# A Helical Interface on Calpain-2

## The surface under the binder

The target is the calpain-2 catalytic subunit from Acanthomorphata, the spiny-rayed fishes; the chain shown may be a single domain of it. Calpain-2 is a calcium-activated cysteine protease. The surface covered by the binder is mostly helical. At its center lie nonpolar side chains: Phe10, Leu13, Ile17, Ile32, Val36, Phe73 and Trp77. Charged residues surround them, with Glu31, Asp35 and Asp85 acidic and Lys16, Lys39, Arg40, Arg88 and Arg89 basic.

Target sequence: MDPNEVDPHFKHLFIKISGNDSEISPFELQEILNDVMKKRLDVKTDGFSLQTCRQIVGLMDRDGTSKLGLLEFHALWTKIQKYLDIFRRHDSDSSGTMSSHELREALTEAGFQVNSDVIQEVVGHYADAHYAIDFDSFIGCLVRLETLFKMFKTLDKKNSGKIVLDIQQWVCLAIN

The binder is a 74-residue miniprotein, and its first helix makes most of the contacts.

Starting binder sequence: LEELYRQYQMNTAFLEVVVERELKEVKKLIEENPGDEELKARLIERIRETIKEAFPYEPELREKYRRKVKKELQ

In the starting model, the binder's Phe14 rests among Phe10, Ile32, Val36, Phe73 and Trp77 of the target, with Met10 beside it against Trp77, Ile80 and Gln81. Binder acids pair with target bases: Glu20 with Lys39, and Glu22 with Lys16. The second helix reaches His9, His12 and Lys16 through Thr50 and Glu53.

Nothing here comes from a laboratory: the structures are computed, and each effect is called from how a structure prediction model scores the interface. Each trial starts from the working design, the best-ranked version so far.

## The Glu31, Asp35 and Lys39 edge

The first trial makes three substitutions: arginine in place of Glu20, lysine in place of Arg21 and serine in place of Pro56. On helix 1, Glu20 forms a salt bridge with the target's Lys39, while Arg21 pairs with Glu31 and lies against Ile17. Pro56, in a loop, only grazes His9. Grafting the three onto the working design is predicted to loosen its grip on the target severely, so the design stays as it was. The model finds no placement it trusts, leaving no new contacts to read. One plausible factor is charge, since arginine at position 20 brings a positive group toward Lys39.

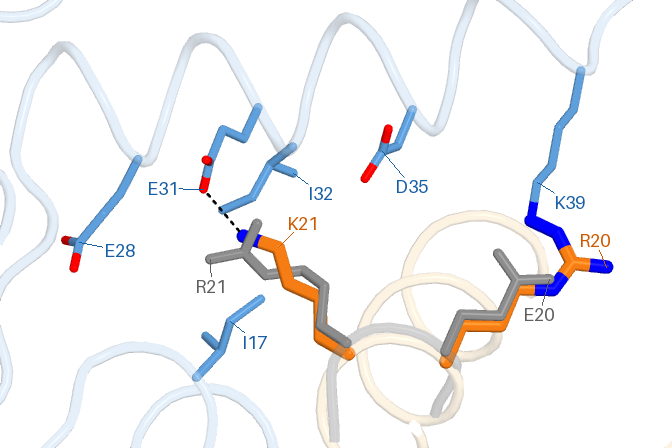
Close-up of lysine in place of Arg21 and arginine in place of Glu20 on the binder, with old side chains gray, new ones orange, and target residues including Glu31, Asp35 and Lys39 blue. Here and below, any dashes link polar atoms that lie close in one sampled model; the text counts only contacts that most of the models share.

The second trial combines tyrosine in place of Arg21, tyrosine in place of Glu53 and isoleucine in place of Tyr65. Arg21 has the contacts just described. Glu53, on helix 2, hydrogen-bonds to His12 and, through its own backbone, to His9. Tyr65, on helix 3, comes only marginally near Lys39. Together these substitutions likely favor complex formation, by a plain margin in the prediction, and all three enter the working design. The side chain of Tyr21 now hydrogen-bonds to Asp35 and to the backbone of Glu31. Tyr53 keeps the backbone bond to His9 and rests against both histidines, while Ile65 touches nothing steadily. Tyrosine may suit position 21 because it offers both an aromatic ring and a polar hydroxyl.

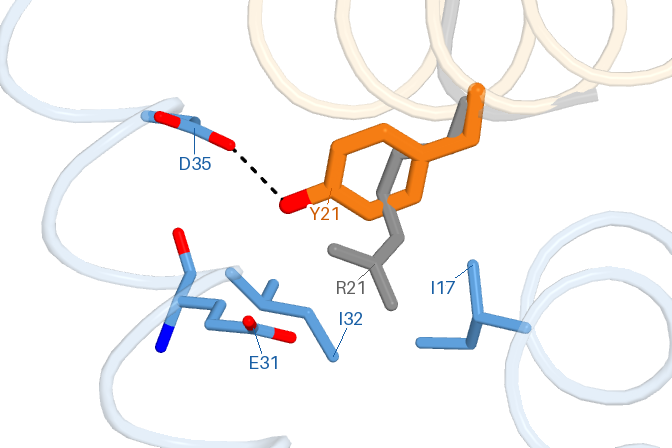
Close-up of tyrosine in place of Arg21 on the binder, near the target's Ile17, Glu31, Ile32 and Asp35.

The third trial places asparagine in place of Arg6, glutamine in place of Glu16 and arginine in place of Glu25, all on helix 1. Arg6 lies against Leu84, Asp85 and Arg88, the last a like charge. Glu16 has only a marginal contact with Lys39, and Glu25 has no steady partner. In this variant, the interaction with the target is predicted to be preserved, about level with the working design, which is kept unchanged. Arg25 gains a side-chain hydrogen bond to the backbone of Lys16, Gln16 rests against Lys39, and Glu3 pairs with Arg89. Against that, Asn6 has only loose contacts, and Phe14 loses Phe10. Gains and losses may roughly cancel.

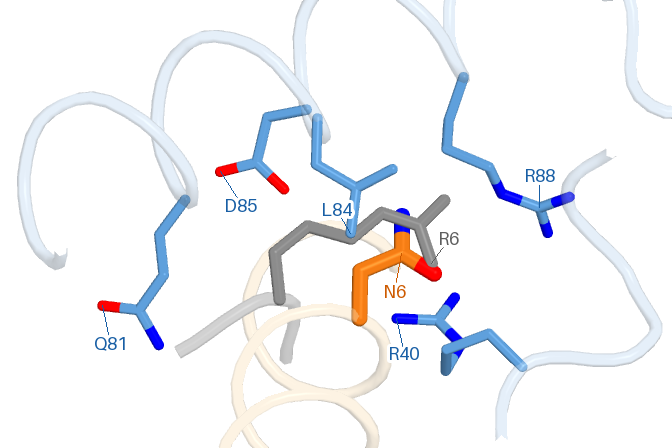
Close-up of asparagine in place of Arg6 on the binder, near the target's Arg40, Leu84, Asp85 and Arg88.

The fourth trial tests tyrosine in place of Leu15, arginine in place of Glu20 and lysine in place of Tyr21. Leu15 rests on Leu13, Glu20 pairs with Lys39, and Tyr21 holds Glu31 and Asp35. Under this variant, interaction with the target is expected to be disfavored, plainly but not drastically, and the working design stands. There are new contacts: Tyr15 reaches His9, Phe10 and Leu13, Arg20 pairs with Asp35, and Lys21 pairs with Glu31. Yet Arg20 also sits near Lys39, and this exchange of an attraction for a repulsion may contribute to the loss.

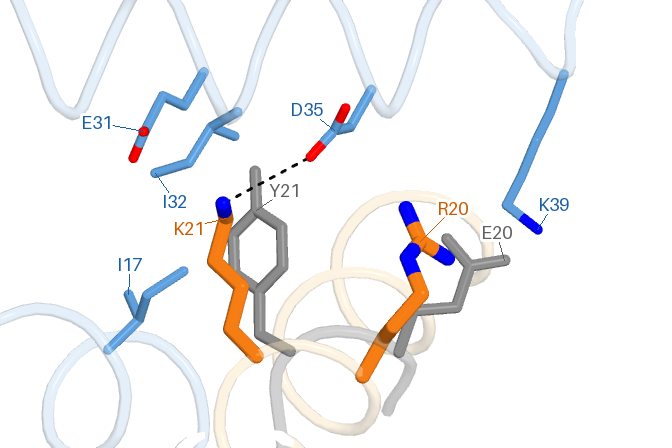
Close-up of lysine in place of Tyr21 and arginine in place of Glu20 on the binder, near the target's Glu31, Asp35 and Lys39.

## Trp77, Arg40 and the Asp85 end

The fifth trial brings lysine in place of Arg6, lysine in place of Met10 and leucine in place of Tyr53. Arg6 lies near Leu84, Asp85 and Arg88. Met10 is set among Trp77, Ile80, Gln81 and Leu84, and Tyr53 covers His9 and His12. Grafting this set onto the working design is predicted to loosen its grip on the target by a large margin, and none of it is carried forward. The modelled complex has no dependable arrangement. Lysine at position 10 would put a charge where methionine has largely nonpolar neighbors, a likely though unisolated part of the problem.

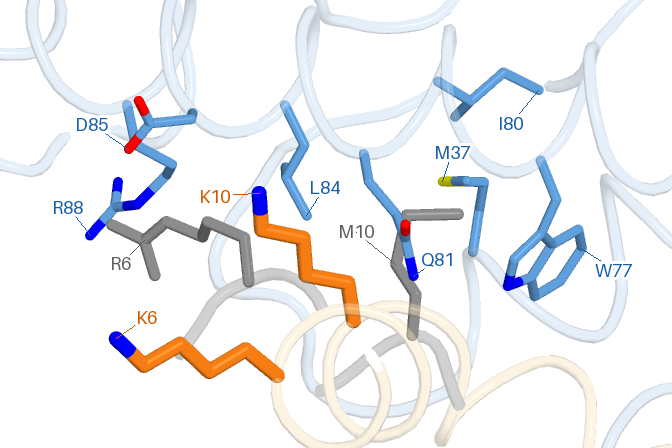
Close-up of lysine in place of Met10 and lysine in place of Arg6, laid onto the earlier design's pose, near the target's Trp77, Ile80, Leu84 and Arg88.

The sixth trial has four substitutions on helix 1: asparagine in place of Arg6, leucine in place of Gln9, arginine in place of Lys24 and arginine in place of Glu25. Arg6 is placed as before, Gln9 skims Arg40, Leu41 and Asp42, and positions 24 and 25 have no steady contact. The combination likely favors complex formation, a plain predicted gain, and becomes the working design. Asn6 hydrogen-bonds to Arg40, Leu9 lies against Arg40, and the side chain of Arg25 bonds to the backbone of Lys16. Glu3 pairs with Arg89, and Met10 shifts its contacts toward Val36 and Met37. The changes at positions 6 and 25 were about neutral alongside glutamine at 16, so the gain may depend on Leu9, Arg24 or the retained Glu16; the trials do not separate these.

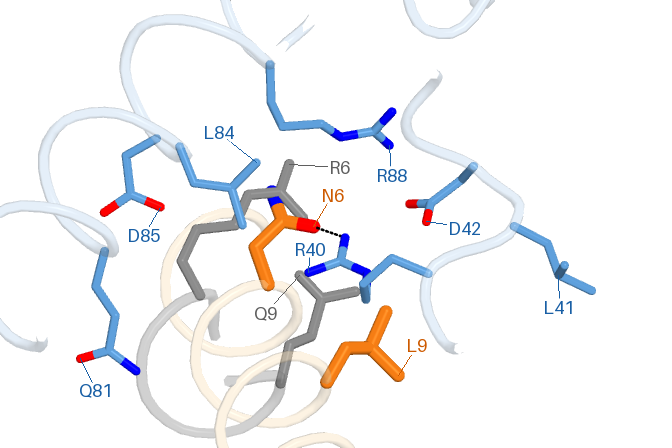
Close-up of asparagine in place of Arg6 and leucine in place of Gln9 on the binder, near the target's Arg40, Leu41, Asp42 and Asp85.

The seventh trial sets tyrosine in place of Glu3, tyrosine in place of Asn6, aspartate in place of Glu20 and tyrosine in place of Arg24. Glu3 pairs with Arg89, though it also sits near the like-charged Asp85. Asn6 bonds to Arg40, Glu20 pairs with Lys39, and Arg24 lies at the fringe of Glu31. In this variant, the interaction with the target is predicted to be greatly weakened, and the working design is retained. No reliable interface remains to inspect. Tyrosine at position 3 has no negative charge to offer Arg89, which may be one cause among four.

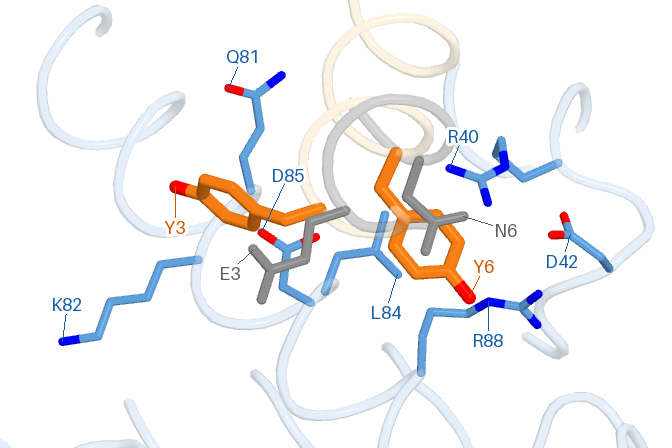
Close-up of tyrosine in place of Asn6 and tyrosine in place of Glu3, laid onto the earlier design's pose, near the target's Arg40, Asp85 and Arg88.

## Lys16, Ile17 and the nonpolar center

The eighth trial puts arginine in place of Tyr21, lysine in place of Arg24, glutamate in place of Arg25 and glutamate in place of Tyr53. Tyr21 touches Ile17, Ile32 and Asp35 and bonds to the backbone of Glu31. Arg24 is marginal, Arg25 holds the backbone of Lys16, and Tyr53 lies on the two histidines. Under this variant, interaction with the target is expected to be disfavored, a plain loss, and the working design is unchanged. Arg21 pairs with Glu31, and Glu53 bonds to His12, but positions 24 and 25 lose all steady contact. These four are the starting design's own residues, so their replacements appear to help as a group.

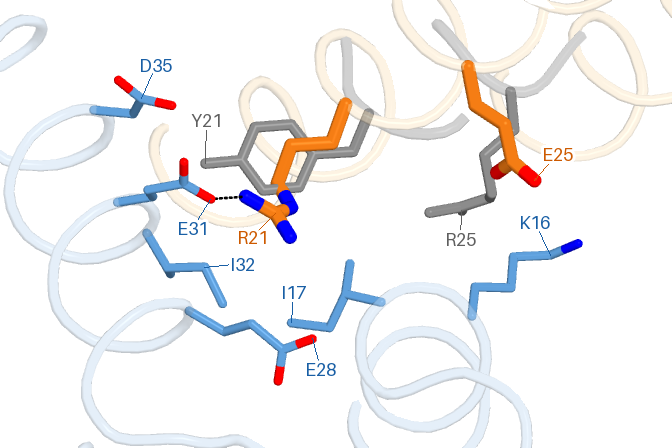
Close-up of arginine in place of Tyr21 and glutamate in place of Arg25 on the binder, near the target's Lys16, Ile17, Glu31 and Asp35.

The ninth trial joins glutamine in place of Glu22, arginine in place of Glu45 and tyrosine in place of Ile65. Glu22 forms a salt bridge with Lys16; the other two, on helices 2 and 3, have no steady target contact. Grafting these onto the working design is predicted to loosen its grip on the target sharply, so they are set aside. The model cannot place the partners with confidence. Glutamine is neutral and cannot keep the salt bridge to Lys16, which may account for part of the drop.

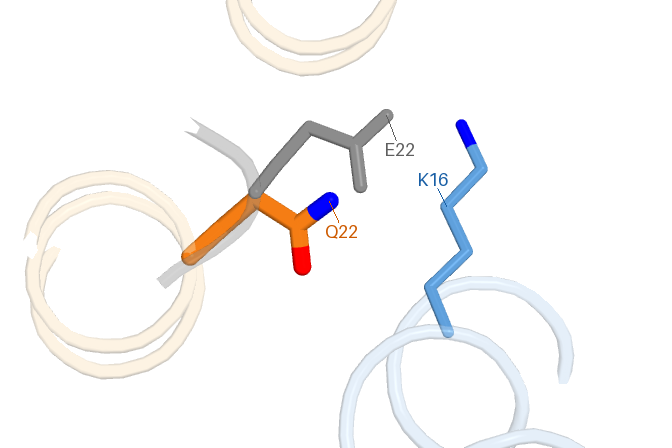
Close-up of glutamine in place of Glu22 on the binder, near the target's Lys16.

The tenth trial uses glutamate in place of Met10, methionine in place of Asn11 and lysine in place of Tyr53. Met10 now contacts Val36, Met37, Arg40, Trp77 and Leu84. Asn11 hydrogen-bonds to Trp77 and Gln81, and Tyr53 covers His9 and His12. The set likely disfavors complex formation, with a large predicted loss, and the working design continues as before. No trustworthy contacts survive. Glutamate, like lysine earlier, would bring a charge among the nonpolar neighbors of position 10, a reasonable suspect.

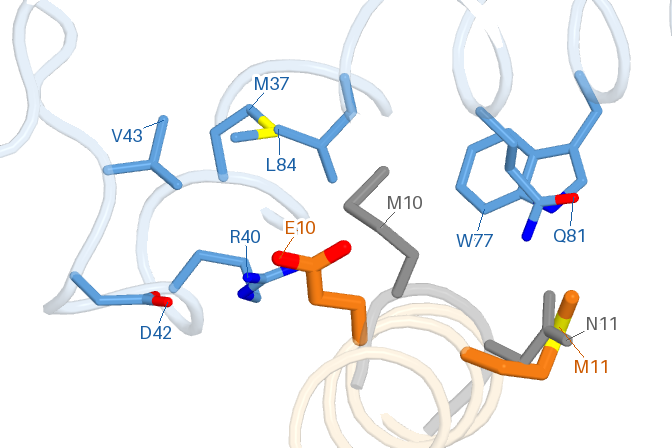
Close-up of glutamate in place of Met10 and methionine in place of Asn11, laid onto the earlier design's pose, near the target's Met37, Arg40, Trp77 and Gln81.

The eleventh trial offers isoleucine in place of Leu9, leucine in place of Val18 and serine in place of Tyr21. Leu9 lies against Arg40, Val18 against Leu13, Lys16 and Ile17, and Tyr21 spans Ile17, Ile32 and Asp35. In this variant, the interaction with the target is predicted to be greatly weakened, and nothing is adopted. The computed pose is too uncertain to interpret. Serine has no ring to cover what Tyr21 covers, which may matter most, although the other two changes are not excluded.

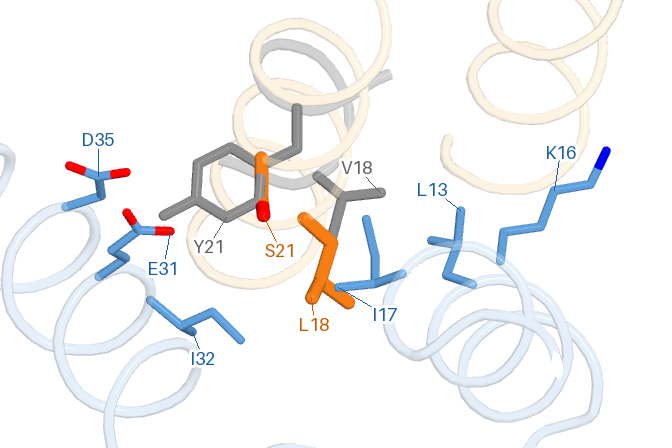
Close-up of leucine in place of Val18 and serine in place of Tyr21 on the binder, near the target's Leu13, Ile17, Glu31 and Asp35.

The twelfth trial introduces aspartate in place of Phe14, arginine in place of Glu16 and methionine in place of Tyr21. Phe14 sits among Val36, Phe73 and Trp77, Glu16 pairs with Lys39, and Tyr21 is as described. Under this variant, interaction with the target is expected to be strongly disfavored, and the working design holds its place. Again the model commits to no interface. A small, charged aspartate is poorly suited to the nonpolar surroundings of position 14, a probable contributor.

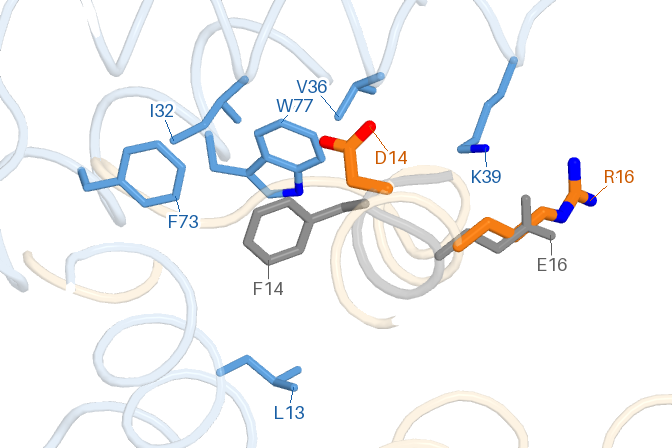
Close-up of aspartate in place of Phe14 and arginine in place of Glu16, laid onto the earlier design's pose, near the target's Val36, Lys39, Phe73 and Trp77.

The thirteenth trial gathers glutamine in place of Val17, lysine in place of Arg25 and valine in place of Thr50. Val17 touches Asp35, Val36 and Lys39; Arg25 bonds to the backbone of Lys16, and Thr50 to Lys16 itself. Grafting them onto the working design is predicted to loosen its grip on the target by a wide margin, so it does not change. With no confident model, the contacts cannot explain so large a drop. Glutamine's polarity beside Val36 is only a partial suggestion.

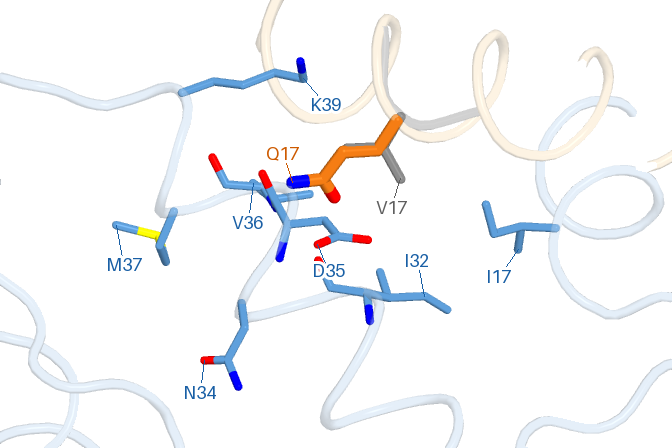
Close-up of glutamine in place of Val17, laid onto the earlier design's pose, near the target's Asp35, Val36 and Lys39.

## Leu13 and the neighbors of Phe14

The fourteenth trial has alanine in place of Leu15, alanine in place of Val18 and isoleucine in place of Val26. Leu15 touches Leu13, Val18 touches Leu13, Lys16 and Ile17, and Val26 has no steady contact. The three together likely favor complex formation, plainly so in the prediction, and they join the working design. Ala15 is only just within reach of Leu13, and Ala18 keeps Leu13 and Ile17. Phe14 gains Phe10 and Leu13 while giving up Val36, and Thr50 loses its hydrogen bond to Lys16. The smaller alanines may leave room for Phe14 to reach its new neighbors.

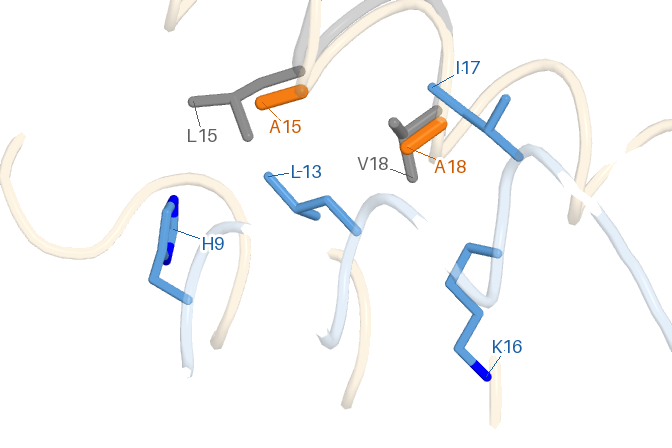
Close-up of alanine in place of Val18 and alanine in place of Leu15 on the binder, near the target's His9, Leu13, Lys16 and Ile17.

The fifteenth trial takes valine in place of Phe14, phenylalanine in place of Glu16, lysine in place of Arg24 and serine in place of Tyr53. Phe14 contacts Phe10, Leu13, Ile17, Phe73 and Trp77. Glu16 pairs with Lys39, Arg24 with Glu31, and the side chain of Tyr53 bonds to the backbone of Pro8 and His9. In this variant, the interaction with the target is predicted to be greatly weakened, and the working design remains. Val14 keeps only Leu13, Val36 and Trp77; Phe16 still lies on Lys39 but without a salt bridge; Lys24 has no steady contact; and Ser53 retains just its backbone bond to His9. Valine is smaller than phenylalanine and fills less of the nonpolar center, one likely loss among several.

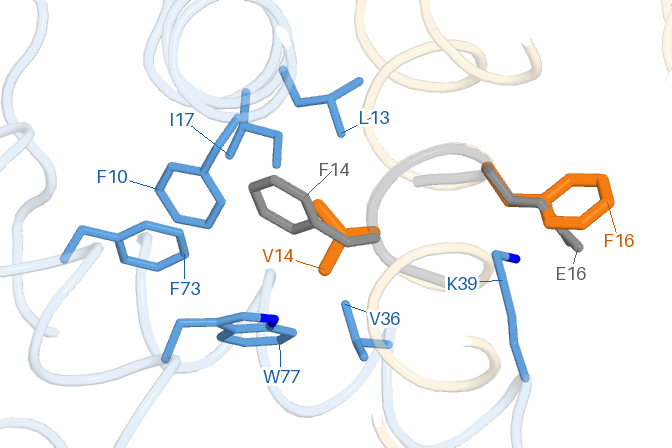
Close-up of valine in place of Phe14 and phenylalanine in place of Glu16 on the binder, near the target's Phe10, Leu13, Lys39, Phe73 and Trp77.

The sixteenth trial installs alanine in place of Glu3, Val17 and Pro56. Glu3 pairs with Arg89, Val17 touches Asp35 and Val36, and Pro56 sits at the margin of His9. Under this variant, interaction with the target is expected to be strongly disfavored, and the working design is kept. Ala3 and Ala56 have no steady contact, Ala17 keeps only Asp35, and Tyr21 loses Asp35. Alanine supplies neither the charge of Glu3 nor the bulk of Val17, which may explain some of the damage.

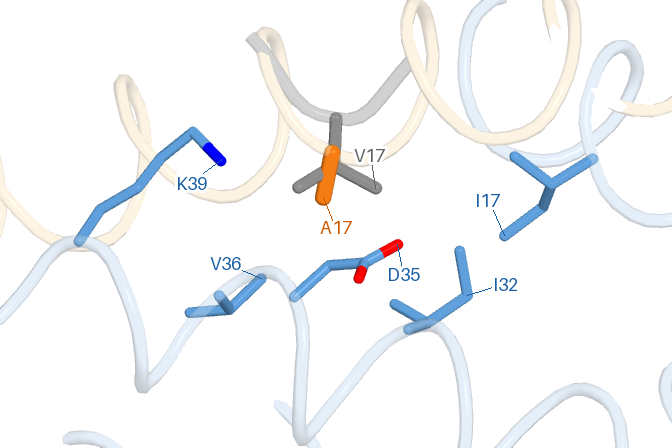
Close-up of alanine in place of Val17 on the binder, near the target's Ile17, Asp35, Val36 and Lys39.

The seventeenth trial pairs valine in place of Glu3 with lysine in place of Val17 and lysine in place of Ala54. Glu3 and Val17 have the contacts just given, and Ala54, on helix 2, lies at the edge of His9 and Leu13. Grafting these onto the working design is predicted to loosen its grip on the target severely, and they are not kept. No confident arrangement emerges. Valine at position 3 gives up the charge that pairs with Arg89, a possible cause that the other two changes leave unproven.

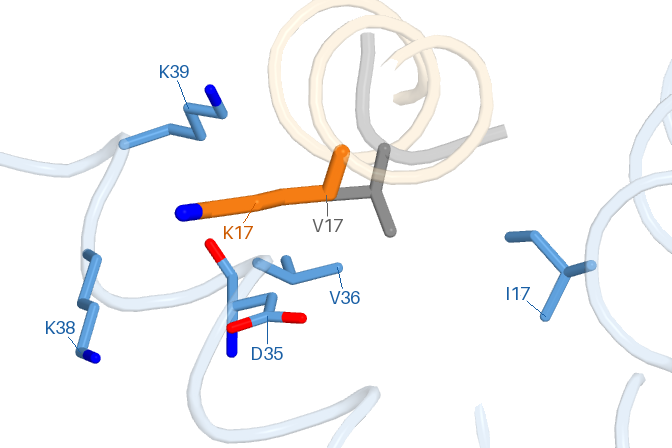
Close-up of lysine in place of Val17, laid onto the earlier design's pose, near the target's Asp35, Val36 and Lys39.

The best design overall is therefore the one formed in the fourteenth trial, with a large predicted improvement over the start.

Final binder sequence: LEELYNQYLMNTAFAEVAVEYELRRIKKLIEENPGDEELKARLIERIRETIKYAFPYEPELREKIRRKVKKELQ

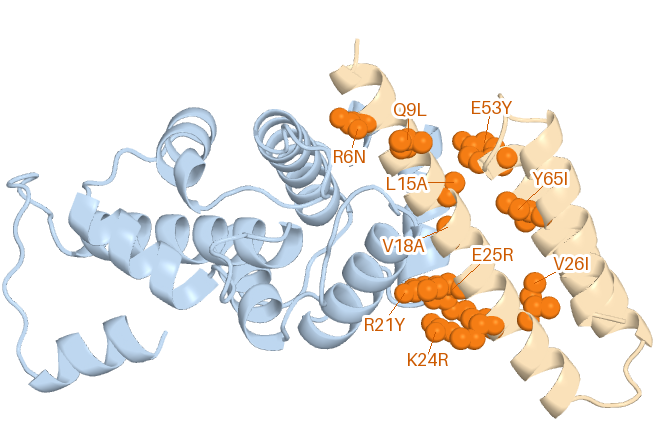
The whole final complex, target pale blue and binder pale orange, with the side chains that differ from the start as orange spheres.

## What this surface asks of a binder

The predictions favor a first helix with a nonpolar stripe and charged flanks. Position 14 carries the center and favors a large aromatic: aspartate and valine there both accompany large losses. Position 10 favors an uncharged, nonpolar chain such as methionine, and position 17 favors valine over glutamine, alanine or lysine. Near Leu13, positions 15 and 18 seem to favor small alanines, though these arrived together.

On the flanks, acids facing target bases are favored: Glu3 for Arg89, Glu16 and Glu20 for Lys39, and Glu22 for Lys16. Basic residues at 16 or 20 are best avoided, and neutral ones at 3 or 22 look risky. Position 16 is less strict, since glutamine came within a roughly neutral set. Tyrosine is favored at 21, where lysine, arginine, serine and methionine all sit in weaker variants, and at 53, where it covers His9 and His12.

Asn6, Leu9, Arg24 and Arg25 are favored as a group around Arg40, Glu31 and the backbone of Lys16, with their separate shares unknown. Indeed, every trial changed several residues at once, so each of these preferences is a predicted tendency, best tested next by single substitutions.